Side-chain changes in an antibody Fv designed against an ASCH domain protein

The target is an ASCH domain-containing protein from Pseudonocardiaceae.

Target sequence: MSPKSVGTIMKHRHERVVILKTGLRVHGADAVTIARLSTTRPADTVPCVEARTWYDGYWVRLDQVSTVKATELISAWTGPGKLPPEPLASAIARLEAQPDATG

Starting Fv, with its heavy chain (HC) and light chain (LC) each numbered sequentially: VH: QVQLVQSGAEVKKPGASVKVSCKASGYTFNQNDINWMRQAPGQGLEWMGWIDPDDGDTKYADKFQGRVTFTLDTSISTAYMELSRLRSDDTAVYYCARVGPLSDTLDYWGQGTLVTVSS VL: DVVMTQSPLSLPVTLGQPASISCRSSQSLVDDNGNNYLHWYLQKPGQSPQLLIYKASKRFSGVPDRFSGSGSGTDFTLKISRVEAEDVGVYYCMQSKEDPITFGQGTKLEIK

Every structure and binding outcome here comes from computation, not from experiment.

Following the changes of HC aspartate 54 to asparagine and LC lysine 58 to histidine, the complex shows impaired predicted binding. In the starting design, HC Asp54 in CDR-H2 forms a salt bridge with target Lys82, and LC Lys58 in CDR-L2 pairs with target Asp56. The variant cannot be placed reliably on the target. Asparagine is neutral and histidine mostly so, which suggests lost charge pairing at either site or both. The starting design remains the template, the best design so far, on which each trial is built.

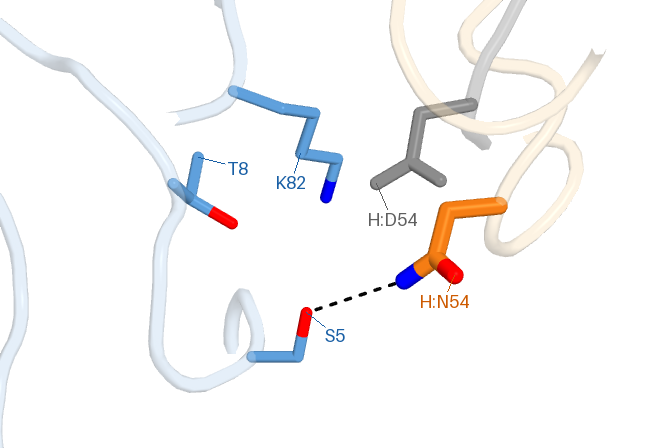
HC aspartate 54 to asparagine, with the old side chain gray, the new one orange, and target Ser5, Thr8 and Lys82 blue. The close-ups each come from a single predicted structure, whose polar contacts are dashed; the description keeps to bonds found in a majority of the models.

Changing HC aspartate 52 to tryptophan and LC serine 96 to tryptophan is predicted to leave the Fv a far weaker binder. HC Asp52 forms a salt bridge with target Lys4, while LC Ser96 in CDR-L3 only grazes target Arg16 and Trp77. No trustworthy structure emerges for the variant. A large indole ring may be more than one or both sites can hold, and neither change is kept.

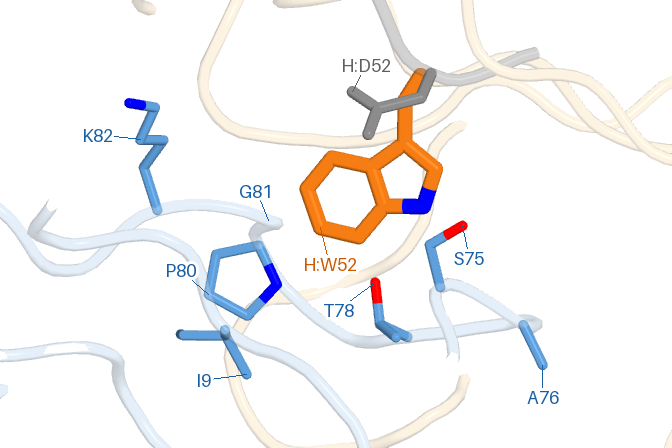
HC aspartate 52 to tryptophan, overlaid on the template's pose, near target Ser75, Pro80 and Lys82.

It seems from the model that HC glutamine 31 to threonine and HC tryptophan 50 to tyrosine, placed together in the template, are unfavorable to binding. HC Gln31 in CDR-H1 rests against target Lys82, and HC Trp50 in CDR-H2 against target Ser75. The smaller replacements may fall short of these partners, but the variant's position is too uncertain to tell. The template stands.

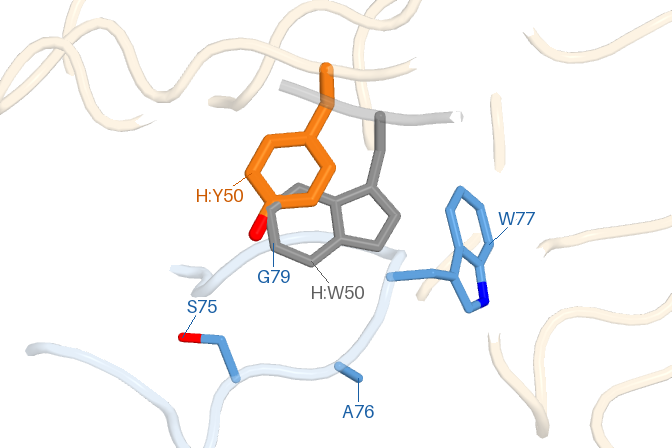
HC tryptophan 50 to tyrosine, with target Ser75, Ala76, Trp77 and Gly79.

Following HC asparagine 30 to threonine and HC glycine 100 to glutamate, the modelled complex shows improved binding. HC residue 30 only brushes target Lys82 in either form. In CDR-H3, HC Gly100 scarcely reaches target Tyr55, whereas the glutamate lies against target Thr53 and Tyr55. Neighboring HC Pro101 leaves those residues for target Ile9 and Gly81, and HC Gln31 gains a hydrogen bond to the backbone of target Leu83. The added side chain plausibly helps the loop cover more surface, although the trial does not separate the changes. Both enter the template.

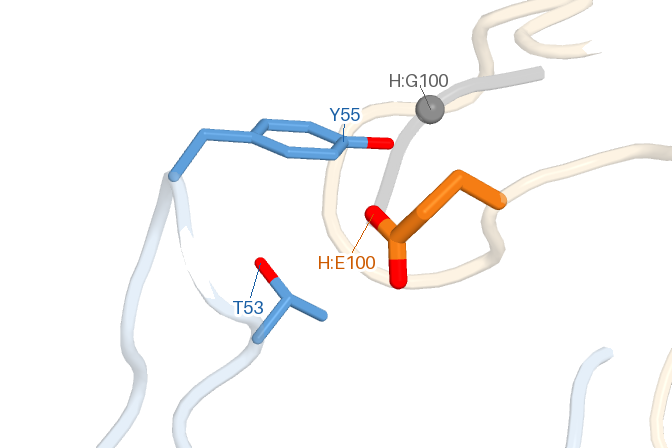
HC glycine 100 to glutamate, with target Thr53 and Tyr55.

Changing HC aspartate 55 to glutamate and LC phenylalanine 60 to tyrosine is expected to make the Fv a weaker binder. HC Asp55 in CDR-H2 forms a salt bridge with target Lys4, and LC Phe60 in CDR-L2 sits against target Trp54 and Tyr55. Both changes are conservative, so at least one site may be sensitive to a little extra length or polarity. Without a dependable model of the variant the cause stays open, and the pair is dropped.

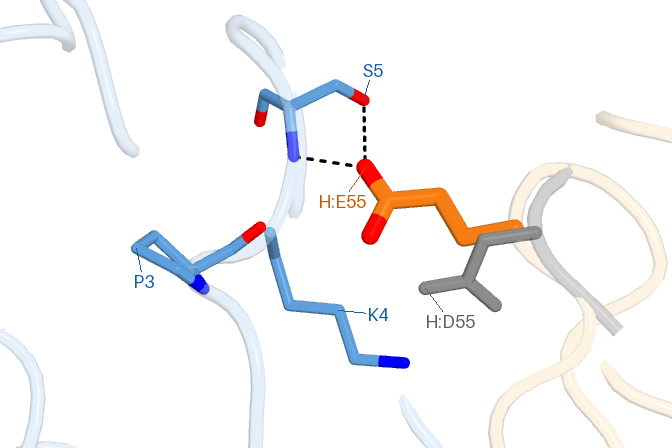
HC aspartate 55 to glutamate, with target Pro3, Lys4 and Ser5.

It seems that HC leucine 102 to phenylalanine and LC isoleucine 101 to leucine are together inconsequential for predicted binding. HC Leu102 in CDR-H3 nestles among target Ile9, Thr53 and Tyr58, and its backbone hydrogen-bonds to that tyrosine. Phenylalanine keeps these contacts and also reaches target Leu37 and Leu83, while HC Gln31 loses its packing against target Lys82. In CDR-L3, either side chain at LC 101 meets target Trp77 and Thr78. The wider hydrophobic contact brings no clear gain, and the template is retained.

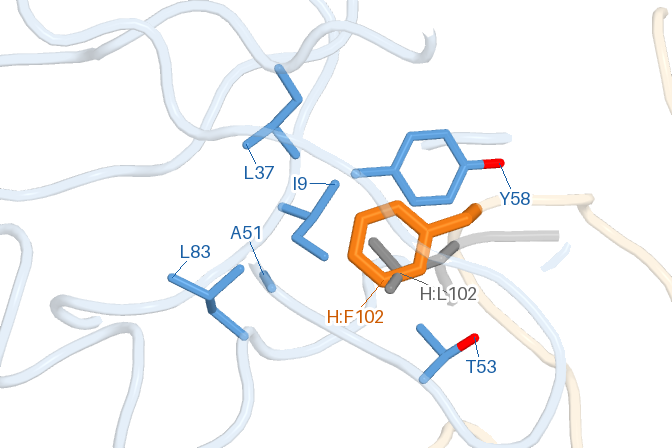
HC leucine 102 to phenylalanine, with target Ile9, Leu37, Thr53, Tyr58 and Leu83.

Following HC leucine 102 to tyrosine and HC threonine 105 to valine, the complex shows poorer computed binding. The tyrosine gives up target Ile9 and Thr53 and the hydrogen bond to target Tyr58. It lies instead along target Arg16, Leu37, Thr39 and Tyr58, making new hydrogen bonds. HC residue 105 stays at the fringe of target Tyr55, and HC Gln31 loses its hold on target Lys82 and Leu83. Since phenylalanine is tolerated, the hydroxyl may draw the ring out of its hydrophobic site, though the valine cannot be excluded as a cause. Neither change is kept.

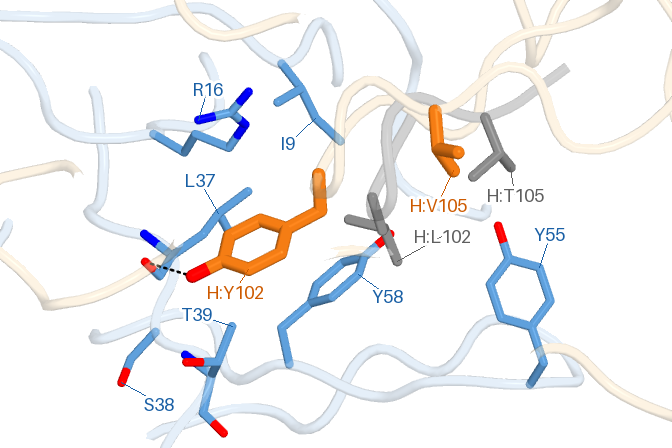
HC leucine 102 to tyrosine and HC threonine 105 to valine, with target Ile9, Arg16, Leu37, Thr39, Tyr55 and Tyr58.

Changing HC leucine 102 to phenylalanine alone is predicted to leave the Fv about as good a binder. The ring preserves the leucine's contacts and adds target Ala51, Leu83 and Pro84, and HC Glu100 gains a hydrogen bond to target Tyr55. The site appears to have room for a larger nonpolar group without needing one. Leucine stays.

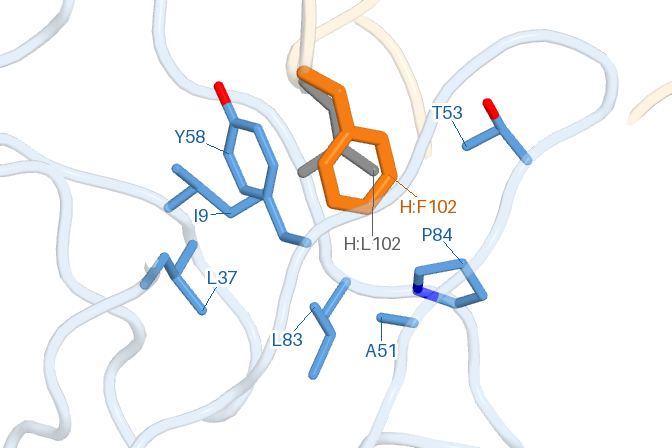
HC leucine 102 to phenylalanine, with target Ile9, Ala51, Thr53, Tyr58, Leu83 and Pro84.

It seems that LC isoleucine 101 to valine, placed in the template, matters little to modelled binding. The shorter side chain holds target Trp77 but no longer reaches target Thr78, while HC Lys59 comes against the same tryptophan. Isoleucine, leucine and valine all appear adequate, perhaps because each offers that ring an aliphatic surface. The template keeps isoleucine.

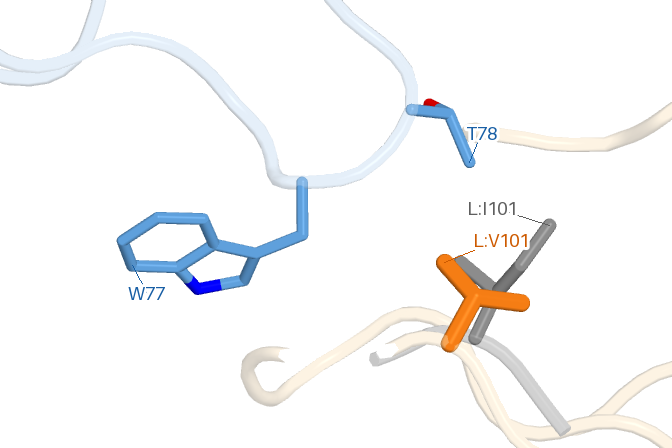
LC isoleucine 101 to valine, with target Trp77 and Thr78.

Following HC aspartate 52 to serine, the complex shows essentially unchanged predicted binding. In the current template the aspartate forms salt bridges with target Lys4 and Lys82, whereas serine merely skims target Pro80. Nearby acidic residues of CDR-H2 may be enough to satisfy these lysines. This suggests that the earlier tryptophan pair suffers from bulk at one of its sites more than from loss of this charge. The serine is not carried forward.

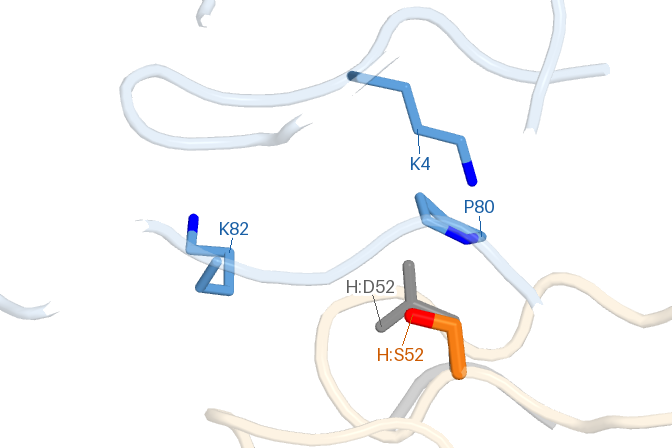
HC aspartate 52 to serine, with target Lys4, Pro80 and Lys82.

Changing HC threonine 105 to alanine is expected to give a roughly equal binder. This CDR-H3 threonine hardly meets target Tyr55, and alanine makes no lasting contact. Elsewhere, HC Leu102 trades target Ile9 for target Arg16, LC Tyr37 and HC Lys59 gain packing, and HC Gln31 loses its hydrogen bond to target Leu83. The position appears peripheral, and the template stays as it is.

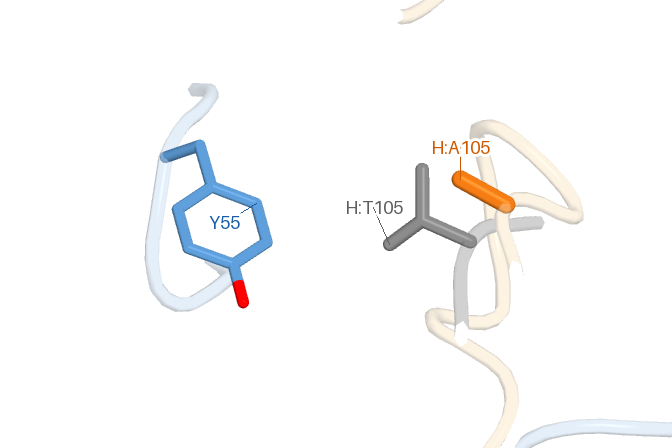
HC threonine 105 to alanine, with target Tyr55.

It seems that HC aspartate 57 to tryptophan is unfavorable to computed binding. The aspartate, in CDR-H2, forms a salt bridge with target Lys4. Tryptophan still touches that lysine and spreads over target Met10, Ser75 and Pro80, but it cannot pair with a positive charge in the same way. The added surface apparently fails to repay the lost attraction, so the aspartate remains.

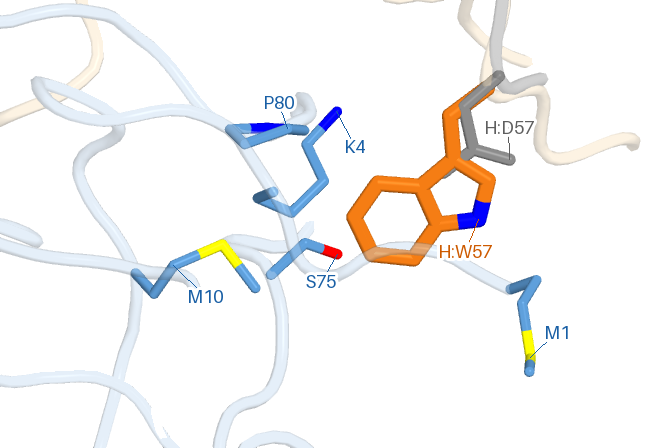
HC aspartate 57 to tryptophan, with target Lys4, Met10, Ser75 and Pro80.

Following LC asparagine 33 to glutamate, the complex shows greatly improved predicted binding. The asparagine, in CDR-L1, makes only glancing contact with target Arg36 and Thr39. Glutamate forms a salt bridge with that arginine and hydrogen-bonds to target Ser38, Thr39 and Thr40, including the backbone of both threonines. Its greater length probably delivers the carboxylate to a ready-made cluster of hydroxyl and amide donors beside a positive charge. Because the change is made alone, the gain belongs to it, and it joins the template.

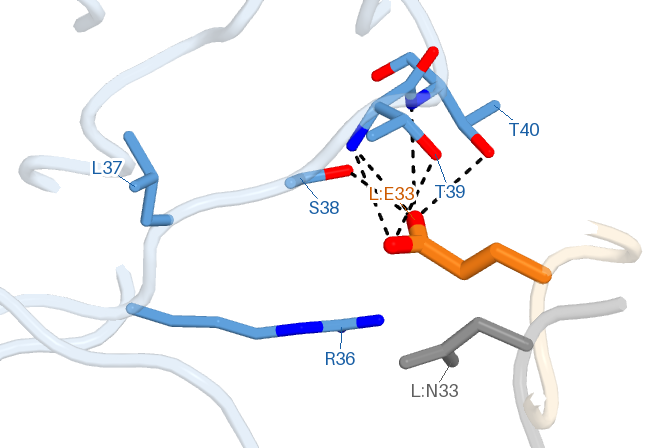
LC asparagine 33 to glutamate, with target Arg36, Ser38, Thr39 and Thr40.

Changing LC tyrosine 54 to aspartate and LC isoleucine 101 to arginine is predicted to leave a weaker binder. LC Tyr54, a framework residue, lies against target Trp54 and hydrogen-bonds to target Asp56. The aspartate bonds to target Tyr55 instead and brings its negative charge close to target Asp56. The arginine keeps target Thr78 but loses target Trp77, and HC Glu100 loses target Thr53 and Trp54. Charge repulsion and poorer packing on the tryptophans could both contribute. The pair is set aside.

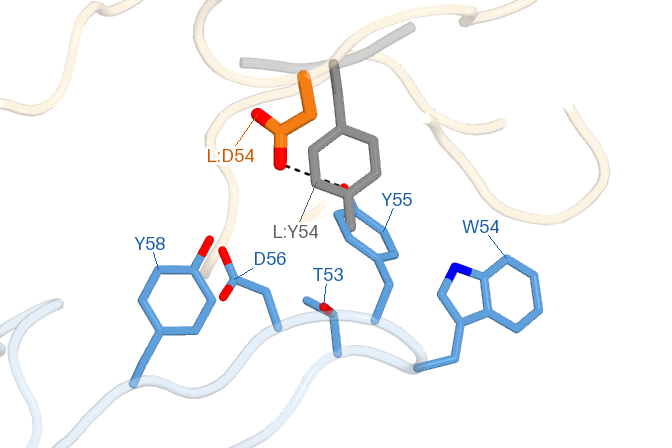
LC tyrosine 54 to aspartate, with target Trp54, Tyr55 and Asp56.

It seems that HC glutamate 100 to glutamine and LC lysine 58 to arginine together have little consequence for modelled binding. Arginine preserves the salt bridge with target Asp56, while glutamine leaves target Thr53 and Trp54 for target Tyr55. HC Asp104 gains a salt bridge with target Arg16, but the CDR-H3 backbone loses its hydrogen bonds to that residue, and HC Asp54 loses its pairing with target Lys82. These shifts may balance out, and the charge at HC 100 appears dispensable. The template is unchanged.

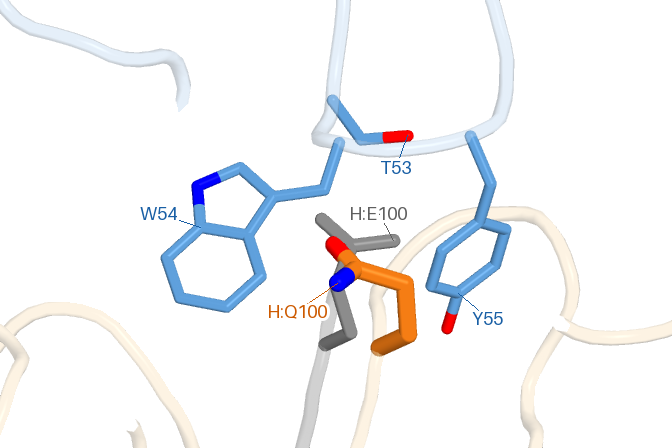
HC glutamate 100 to glutamine, with target Thr53, Trp54 and Tyr55.

Following HC aspartate 33 to serine and LC lysine 97 to methionine, the complex shows improved computed binding. Like the aspartate, the serine in CDR-H1 rests on target Gly79 and Pro80, but it also hydrogen-bonds to the proline's backbone through both its side chain and its own backbone. A small hydroxyl donor plausibly suits a backbone carbonyl better than a carboxylate does. LC residue 97, in CDR-L3, keeps its backbone hydrogen bond to target Trp77, and LC Tyr37 gains a hydrogen bond to target Arg16. Neither change is tested alone, and both pass into the template.

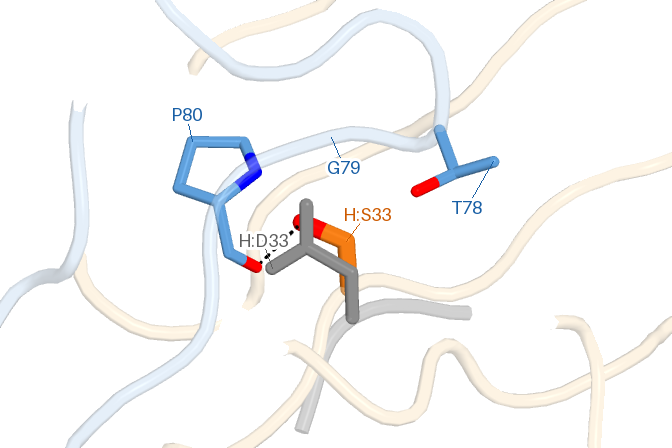
HC aspartate 33 to serine, with target Thr78, Gly79 and Pro80.

Changing LC tyrosine 37 to phenylalanine is expected to leave the Fv about equally good as a binder. The tyrosine, in CDR-L1, leans on target Arg16 and hydrogen-bonds to it, whereas phenylalanine retains only faint contact. The bond seems to be worth little, perhaps because water can serve the arginine as well. Tyrosine is retained.

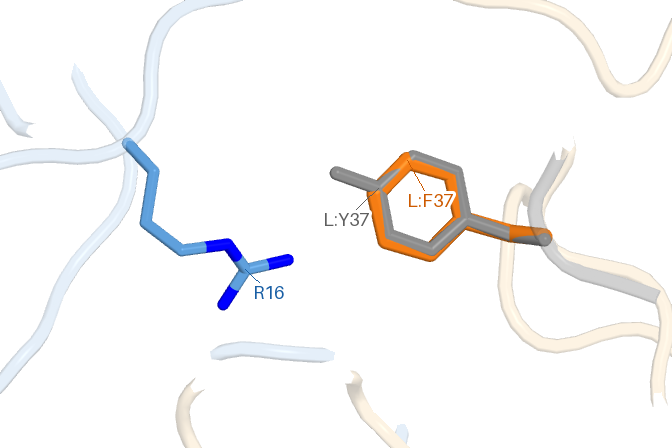
LC tyrosine 37 to phenylalanine, with target Arg16.

The best design overall is the resulting template, which is predicted to bind far better than the start. Its new residues are HC Thr30, Ser33 and Glu100, and LC Glu33 and Met97.

Final Fv sequence: VH: QVQLVQSGAEVKKPGASVKVSCKASGYTFTQNSINWMRQAPGQGLEWMGWIDPDDGDTKYADKFQGRVTFTLDTSISTAYMELSRLRSDDTAVYYCARVEPLSDTLDYWGQGTLVTVSS VL: DVVMTQSPLSLPVTLGQPASISCRSSQSLVDDEGNNYLHWYLQKPGQSPQLLIYKASKRFSGVPDRFSGSGSGTDFTLKISRVEAEDVGVYYCMQSMEDPITFGQGTKLEIK

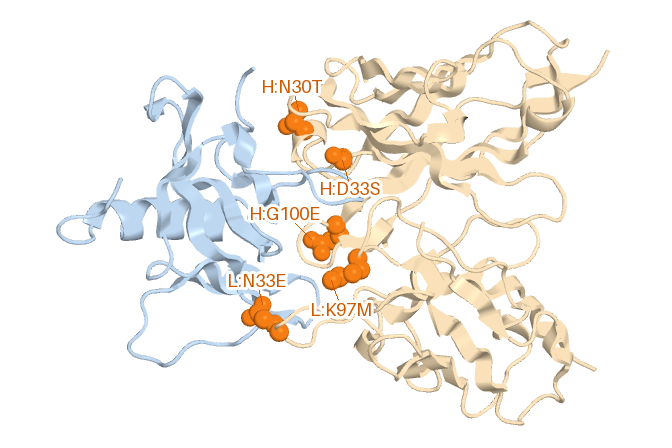
The whole final complex, with the target pale blue, the binder pale orange, and side chains that differ from the start as orange spheres.

Against this target, the predictions most clearly favor glutamate at LC 33, where it reaches target Arg36 and the donors of target Ser38 to Thr40. They also favor matched charges elsewhere: aspartates at HC 54, 55 and 57 facing target Lys82 and Lys4, and lysine or arginine at LC 58 facing target Asp56. Among these latter positions, only HC 57 is tested alone. Paired changes support a small hydrogen-bond donor at HC 33 beside target Pro80, and glutamate or glutamine at HC 100 beside target Thr53 to Tyr55.

For packing, the favored designs keep HC Trp50 over the target loop from Ser75 to Pro80, and LC Tyr54 and Phe60 against target Trp54. They carry leucine or phenylalanine at HC 102 near target Ile9 and Tyr58, and an aliphatic residue at LC 101 against target Trp77. Serine at HC 52, alanine at HC 105 and phenylalanine at LC 37 are tolerated. With the caution due to paired changes, the predictions argue against tryptophan in place of the CDR-H2 aspartates at HC 52 and 57, an acid next to target Asp56, tyrosine at HC 102 and arginine at LC 101. On the whole, they reward a well-placed polar group more than added bulk.